Side-chain changes in a minibinder for a conjugal transfer protein

The starting design is a 63-residue helical minibinder with no well-defined position on its target, a conjugal transfer protein from Enterobacterales (possibly a single domain of it). Every structure and every effect on binding described here is computed, not measured.

Target sequence: MIDLPPLRPSEINHLNSVNNCIYLAANHYQVEPDILKSIVLTEGTKIGQQVRNTNNSVDMSVMGINTIHLPELSKYNIDKDILLSNPCLNVMIGAWLLKSHLSKVDIRDPKAYWRAIGNYNSKTPKFNLKYQQLIWNNLRRVRAGYVQTTYSITENTKR

Starting design: MDDFLFSENGFNEKSVKRFIDVAIDILEKTGSYDEEQLKKLKKYRKKKINSYKDYQEIFKILQ

Folding the sequences together gives this model.
């Protein structure tokens, strides 16, 4: 049985670049910091990067904040530009969105907890379950703390 | 539940100051700061926080 690959140097550097902001956001919204790290790895978006979806919405920066949230965020004078240019704010908003899903369930129930995590990506059961699996795999990578080893990067994290 | 950092009725100074206090604590405990960053946060902690522009500046310090 092949273990999950350890974090690559680029993944470690990416997490380190927002590490203080991850812990600040986790403390503020009382969510697990390792879950935030796993979301960052799962989204895979770099600071300032935009990733367009098939429905023309865009996932923005470190936490993959989708443009569907812009109307709500505009109430707080948070626009697309600051979500792309300020990684610490992006992480904070991602933690806020995660908390909004977690607050609707009894987090002591593992199924409800993980479904709420999947809601960060989608409420559609197929996509929610896929996201749960991705978050779980990256959570284990984060918590393993492995020294990077050399191996082929085929389907696990590159896709 | 804690006050939301951003409120529908505008800027929430109390929540922002609490946020700054936690940020200072984290930076001091982790040692992952330069002295100018920490000095700027402490200065902002003392200011009257009264606009959206102020908290955007706080996030720029945290970058």
């Amino acid at each position: 049985m092949i273990d999950l690959p350890p974090l690559r140097p680029s993944e470690i550097n990416h997490l380190n670049s927002v590490n203080n902001c991850i812990y600040l956001a986790a403390n503020h919204y009382q969510v697990e910091p390792d879950i935030l790290k796993s979301i960052v790895l799962t989204e895979g978006t770099k600071i300032g990067q935009q990733v367009r979806n098939t429905n023309n919405s865009v996932d923005m920066s470190v936490m993959g904040i989708n443009t569907i949230h812009l109307p709500e965020l505009s109430k707080y004078n948070i626009d697309k530009d600051i979500l792309l240019s300020n990684p610490c704010l992006n992480v904070m908003i991602g933690a806020w969105l995660l908390k909004s899903h977690l607050s609707k369930v009894d987090i002591r129930d593992p199924k409800a907890y993980w479904r709420a995590i999947g809601n960060y990506n989608s409420k559609t059961p197929k996509f929610n379950l896929k996201y749960q699996q991705l978050i779980w795999n990256n959570l284990r990578r984060v918590r393993a703390g492995y020294v990077q080893t050399t191996y082929s990067i085929t389907e696990n994290t590159k896709r | 539940m804690d006050d939301f950092l951003f409120s529908e009725n505008g800027f929430n100074e109390k929540s922002v100051k609490r946020f700054i206090d936690v940020a200072i604590d984290i930076l001091e405990k982790t040692g992952s700061y330069d002295e100018e960053q920490l000095k700027k946060l402490k200065k902002y902690r003392k200011k009257k926080i009264n606009s959206y522009k102020d908290y955007q500046e706080i996030f720029k310090i945290l970058q």

Each variant is built from and compared with the reference, the best design so far, which is initially the starting design. Target residues are always introduced by the word "target"; all others belong to the binder.

1. Problem: L62, in helix 3, has no assignable partners in the starting design. What does the shortening L62->V do? Solution: Predicted affinity decreases, and the reference stays. Neither design settles on the target, so contacts cannot explain the difference.

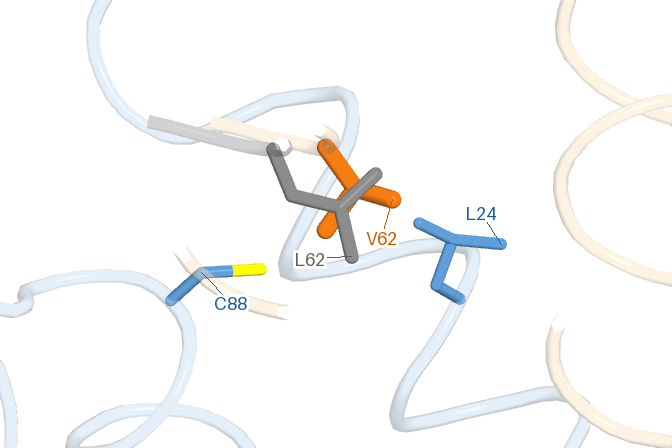
L62->V near target L24 and C88, with the old side chain gray, the new one orange and target residues blue. In every panel, a dashed line is a polar contact in that particular model; only those that persist from model to model count as bonds in the text.

2. Problem: Y55, also in helix 3, likewise lacks defined partners. What follows when Y55->L trades its ring for an aliphatic side chain? Solution: The change is predicted to diminish binding and is dropped. Placement remains uncertain, as does the cause.

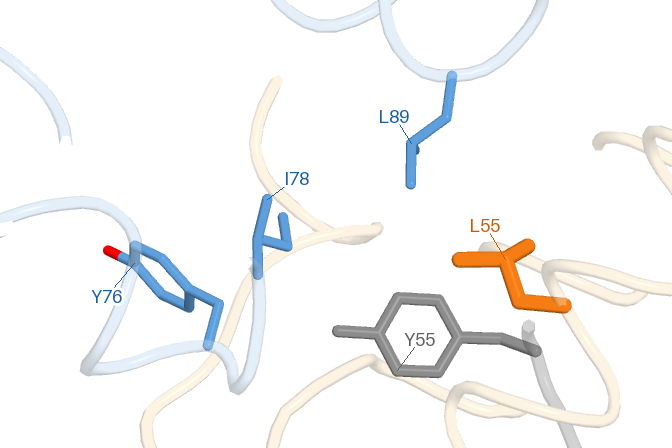
Y55->L near target Y76, I78 and L89.

3. Problem: V22->E/I26->V adds a carboxylate and trims a hydrophobic side chain, a turn apart in helix 1. Neither old residue has reliable contacts. How does the pair fare? Solution: Predicted affinity increases greatly, and this variant becomes the reference. The binder now has a defined position. E22 lies against target L24 and H28, hydrogen bonding to target N27 and to both the side chain and backbone of target H28. V26 rests on target Y23, L24 and N27. Directional bonds beside a compact hydrophobic contact plausibly fix the helix in place, though this variant cannot divide the credit between the changes.

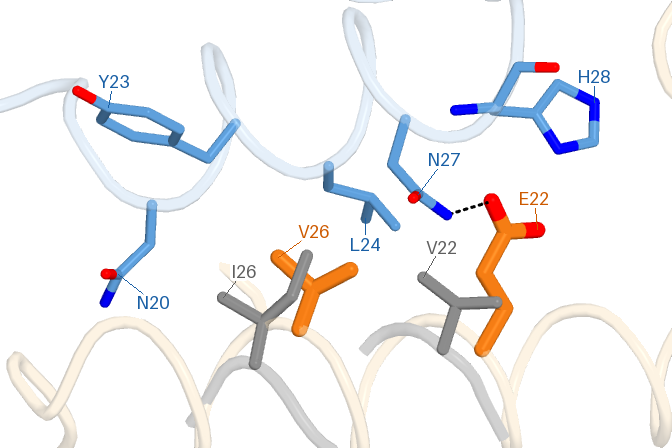
V22->E/I26->V with target N20, Y23, L24, N27 and H28.

4. Problem: L27, in helix 1, leans on target N20. What happens when L27->A leaves only a methyl group? Solution: The modelled interface deteriorates, so leucine stays. A27 makes no lasting contact, and the binder shifts. S32 and Y33 reach target N20 and F4 meets target W96, but V26 leaves target Y23, and hydrogen bonds from D3 to target Y29 and from T30 to target N20 disappear. Leucine's reach probably helps seat this end of the helix.

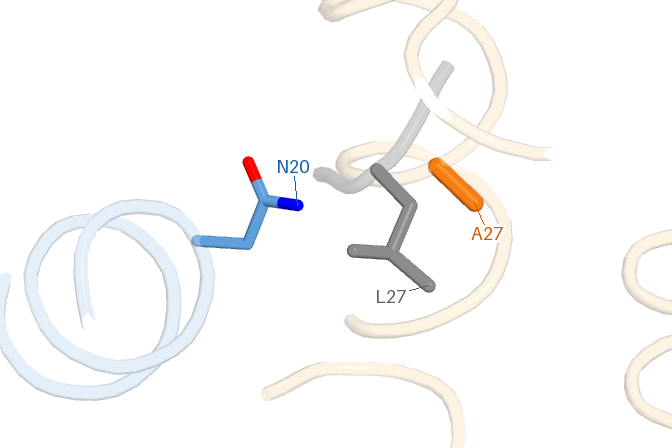
L27->A beside target N20.

5. Problem: M1, at the amino terminus, has no persistent partner, while F59 in helix 3 covers target C88, L89 and M92. What is the effect of M1->Y/F59->I? Solution: Predicted affinity decreases sharply, and neither change is kept. The binder loses its defined position. Removing a broad ring from a hydrophobic patch is a likely cause, but Y1 may contribute.

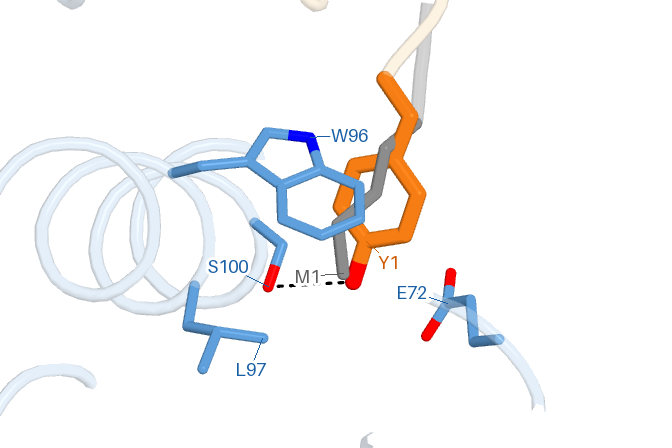
M1->Y with target E72, W96, L97 and S100.

6. Problem: E22 touches target L24 and hydrogen bonds to target N27 and H28. How does the nonpolar replacement E22->L compare? Solution: It is predicted to diminish binding greatly, and glutamate stays. The variant cannot be placed reliably. Leucine offers bulk but no side-chain hydrogen bonds, which suggests that hydrophobic contact alone is insufficient here.

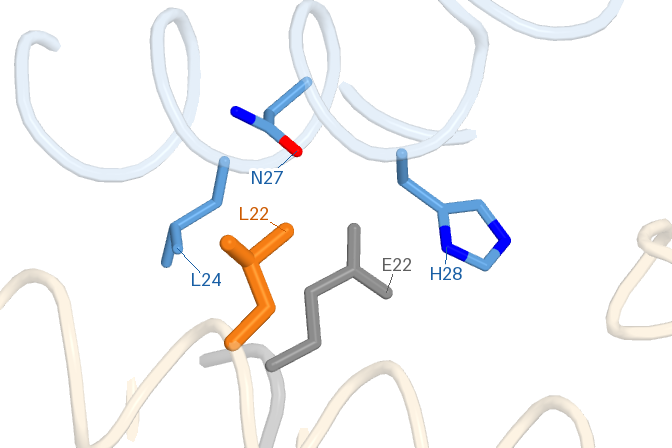
E22->L with target L24, N27 and H28.

7. Problem: Loop residue L5 grazes target Y29, Y76 and M92, and loop residue Y33 brushes target N20. What comes of L5->Y/Y33->D? Solution: The modelled interface deteriorates severely, and the reference holds. Y5 contacts target M92 and hydrogen bonds to target H28, while D33 finds no regular partner. The binder shifts, separating V26 from target Y23 and breaking hydrogen bonds from the F6 backbone to target Y76 and from T30 to target N20. The local gain seems to be outweighed by losses elsewhere, which either change could cause.

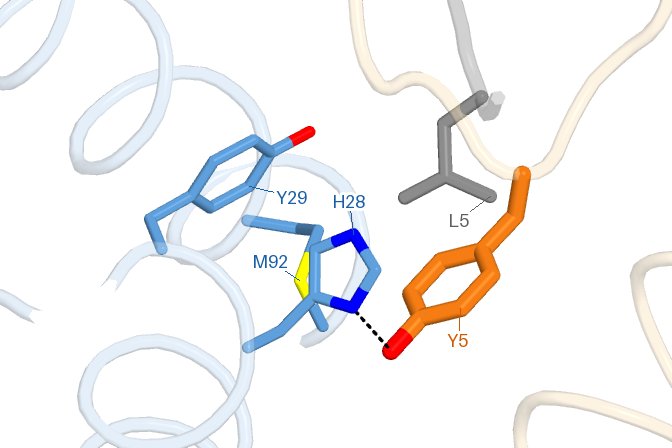
L5->Y with target H28, Y29 and M92.

8. Problem: L5 makes only light contact with target Y29, Y76 and M92. What if L5->N makes it polar at a similar size? Solution: Predicted affinity decreases steeply, so L5 remains. No dependable binding arrangement emerges. An amide probably suits these aromatic and methionine neighbours poorly; even a lightly touching residue can matter.

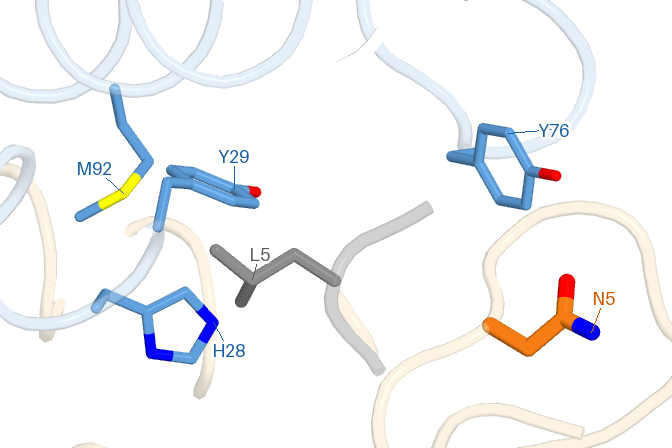
L5->N, superimposed on the reference's pose, with target H28, Y29, Y76 and M92.

9. Problem: E22->D keeps the charge but removes a methylene from the side chain that bonds to target N27 and H28. What is the result? Solution: The change is predicted to diminish binding strongly and is discarded. The binder's position becomes uncertain. Charge alone appears inadequate, presumably because the carboxylate needs glutamate's length to reach its partners.

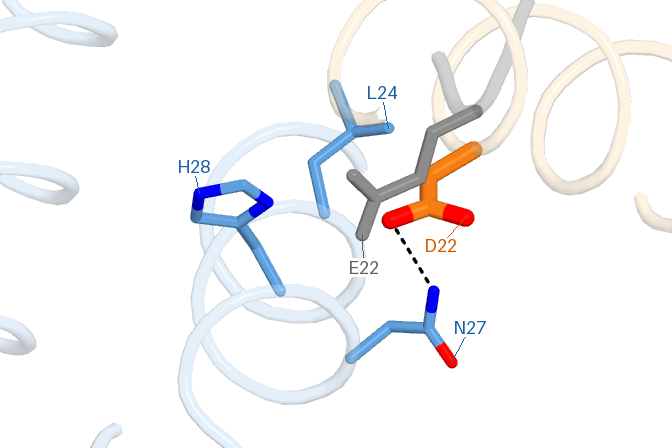
E22->D with target L24, N27 and H28.

10. Problem: E22->D/L27->V shortens both the acid facing target L24, N27 and H28 and the leucine touching target N20. How does the combination behave? Solution: Predicted affinity again decreases greatly, leaving the reference in place. The variant has no settled position. Since E22->D does this alone, valine evidently offers no rescue, and its own effect is unknown.

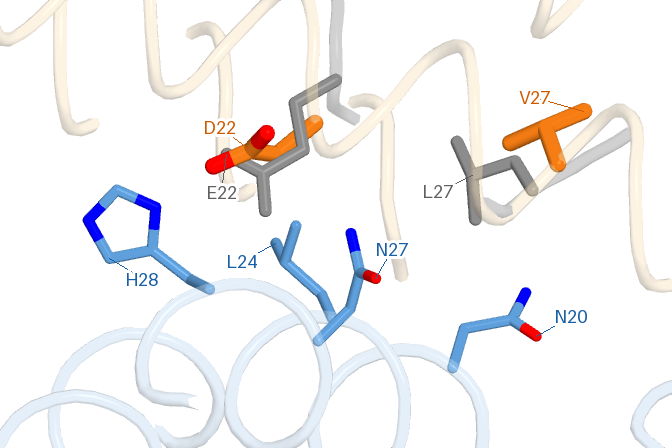
E22->D/L27->V with target N20, L24, N27 and H28.

11. Problem: In the present reference, L62 sits against target L24 and C88. What does L62->V do in this setting? Solution: It is predicted to boost binding greatly and joins the reference. V62 keeps both partners and adds target N20, which it touches and also hydrogen bonds through its own backbone. F19 gains target H28, the Q56 backbone bonds to target N86, and Q63 moves from target N86 to the backbone of target S17. The shorter side chain may let helix 3 settle more snugly. The same change lowers predicted affinity in variant 1, so its benefit apparently depends on the placement that comes with V22->E/I26->V.

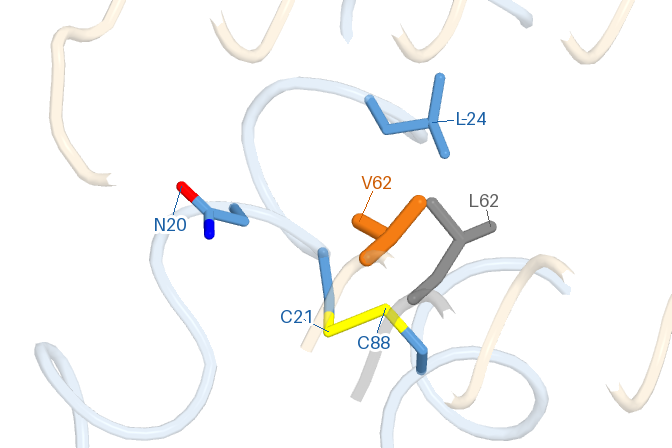
L62->V with target N20, C21, L24 and C88.

12. Problem: Y52, in helix 3, skims target Y76 and N77. What does Y52->L bring? Solution: The modelled interface improves, and L52 is carried forward. It nestles against target N77 and I78. The amino-terminal loop also rearranges, with F4 taking over target Y76 and W96 from F6 and adding target I93. Leucine seems to fit this target loop better than the long, flat tyrosine.

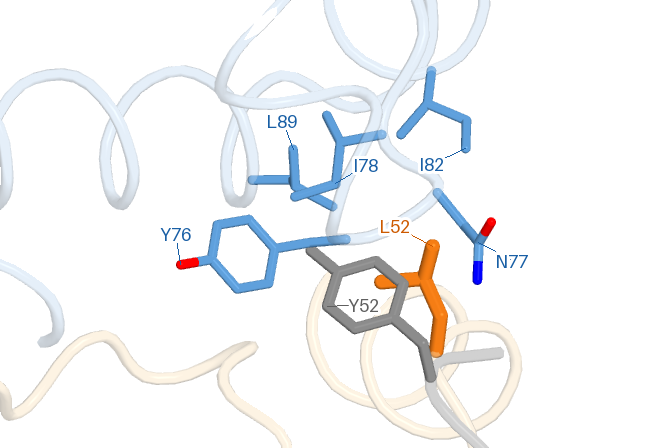
Y52->L with target Y76, N77, I78, I82 and L89.

13. Problem: Q56, in helix 3, touches target I82, and its backbone bonds to target N86. What happens with the hydrophobic Q56->L? Solution: Predicted affinity is essentially unchanged, so the reference keeps glutamine. L56 contacts target I82, N86 and L89, while F4 gains target M92 and F6 exchanges target L89 for target Y76. However, V62 loses target C88 and Q63 loses its bond to target S17. Gains and losses appear to cancel.

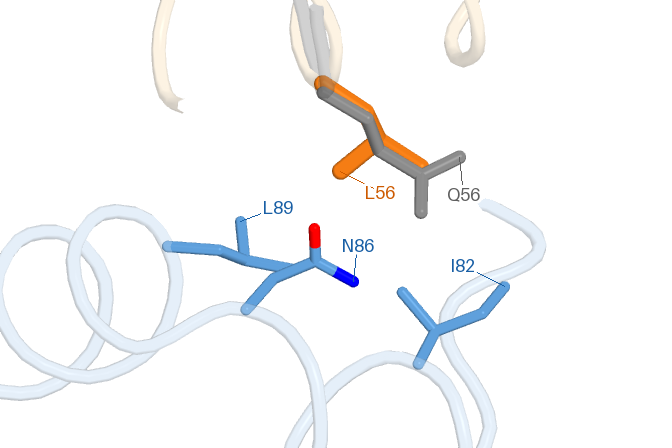
Q56->L with target I82, N86 and L89.

14. Problem: E13, in helix 1, makes no sustained contact with the target. Does the charge reversal E13->K matter? Solution: Predicted affinity decreases, and E13 is retained. K13 has no regular partner either. F6 moves from target L89 to target Y76, and T30 gains a hydrogen bond to target N20. These contacts do not explain the decline.

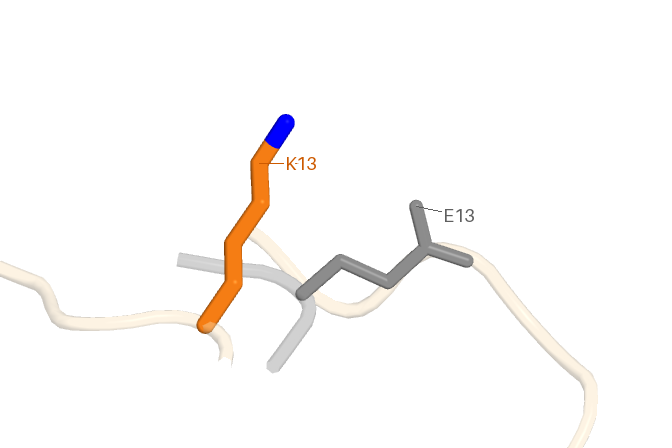
E13->K, with no target residue near enough to draw.

15. Problem: L52 rests against target N77 and I78. How does its isomer perform in L52->I? Solution: The modelled interface deteriorates, and leucine stays. I52 only brushes target Y76 and N77. Farther away, L5 loses target M92 and its backbone bond to target Y29, and F59 loses target L24. Like tyrosine, isoleucine fails to engage target I78, so shape probably matters beyond hydrophobicity: branching next to the backbone puts the same bulk in a different place.

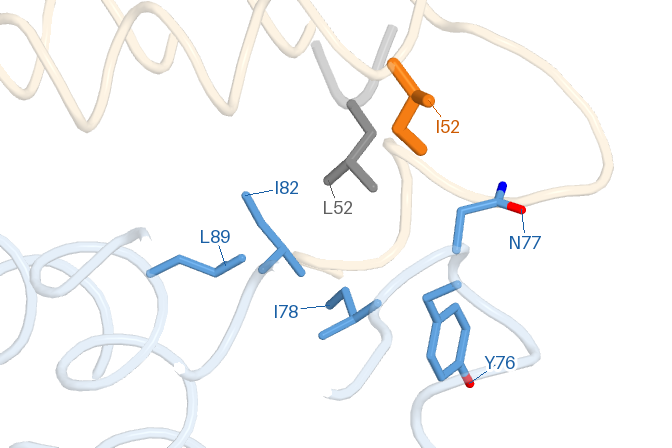
L52->I with target Y76, N77, I78, I82 and L89.

16. Problem: E22 still touches target L24 and bonds to target N27 and H28. With V26, L52 and V62 present, what does the reversion E22->V do? Solution: It is predicted to diminish binding severely and is not adopted. The binder no longer docks in a defined way. This isolates the importance of E22, and the results with valine, leucine and aspartate together suggest that both reach and hydrogen bonding are needed.

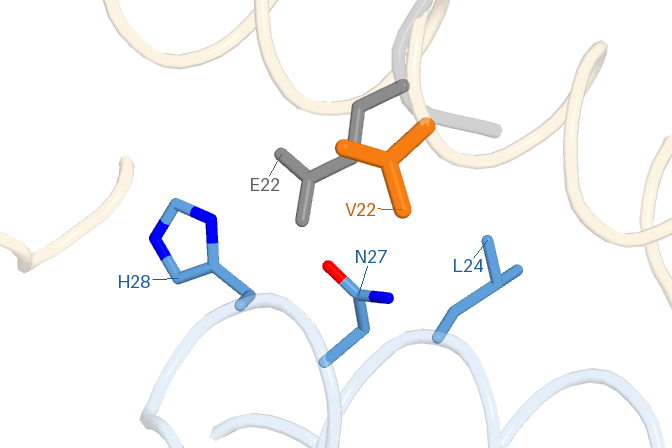
E22->V with target L24, N27 and H28.

17. Problem: V62 contacts target N20, L24 and C88. The terminal Q63 touches target C21 and P87 and bonds to the backbone of target S17. What follows from V62->L/Q63->E? Solution: The modelled interface deteriorates greatly, and both changes are dropped. L62 keeps target L24 and C88 and its backbone bond to target N20, but no longer nestles against that asparagine. E63 lies on target P87 and C88, bonding to the latter's backbone. F6 gains target Y76, but E22 loses target L24 and its bond to target N27, and L5 loses its bond to target Y29. Leucine's return plausibly undoes the fit of variant 11, and glutamate lacks glutamine's hydrogen bond donor, but their shares cannot be separated.

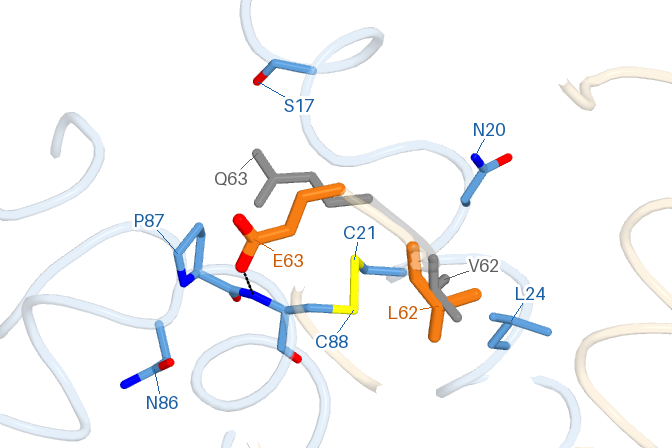
V62->L/Q63->E with target S17, N20, C21, L24, N86, P87 and C88.

18. Problem: F59 spans target L24, C88, L89 and M92. What happens when F59->K substitutes a long, flexible, charged side chain? Solution: Predicted affinity decreases drastically, so F59 stays. No reliable placement survives. Burying a charge here is probably costly, and the similar outcome of variant 5 is consistent with a need for the ring itself.

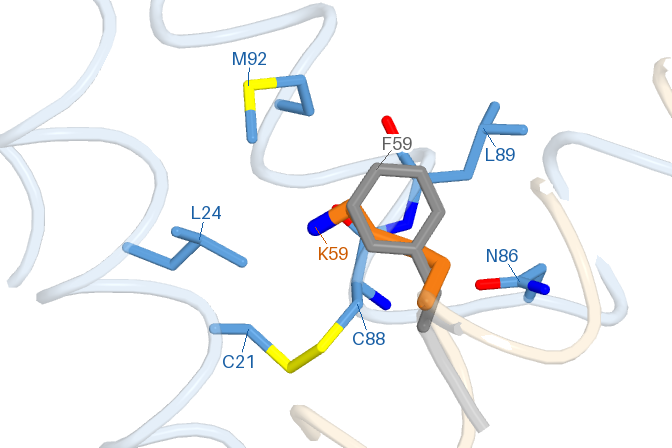
F59->K, superimposed on the reference's pose, with target C21, L24, N86, C88, L89 and M92.

The best design overall is variant 12, which carries V22->E/I26->V/Y52->L/L62->V. Its interface is modelled with confidence, and it is predicted to bind far better than the starting design.

Final design: MDDFLFSENGFNEKSVKRFIDEAIDVLEKTGSYDEEQLKKLKKYRKKKINSLKDYQEIFKIVQ

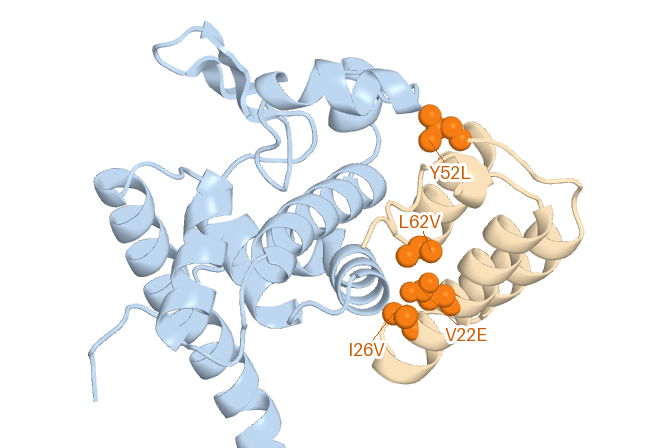
The whole final complex, with the target pale blue, the binder pale orange and side chains that differ from the start as orange spheres.

What, then, does this target want? Along helix 1, the predictions favor glutamate at position 22, long enough to hydrogen bond with target N27 and H28. Around it, the nonpolar F19, A23 and V26 cover target L24, and L27 reaches target N20. Along helix 3, they favor phenylalanine at 59 over target L24, C88, L89 and M92, a compact valine at 62, and leucine at 52 against target N77 and I78. Position 56 accepts glutamine or leucine. The loop of F4, L5 and F6 adds hydrophobic cover around target Y76, M92, I93 and W96, although only position 5 is probed directly.

The predictions argue against shortening E22 or making it nonpolar, putting asparagine at 5 or lysine at 59, cutting L27 to alanine, and using isoleucine or tyrosine at 52. They also disfavor reversing the charge at 13, for reasons the contacts leave open.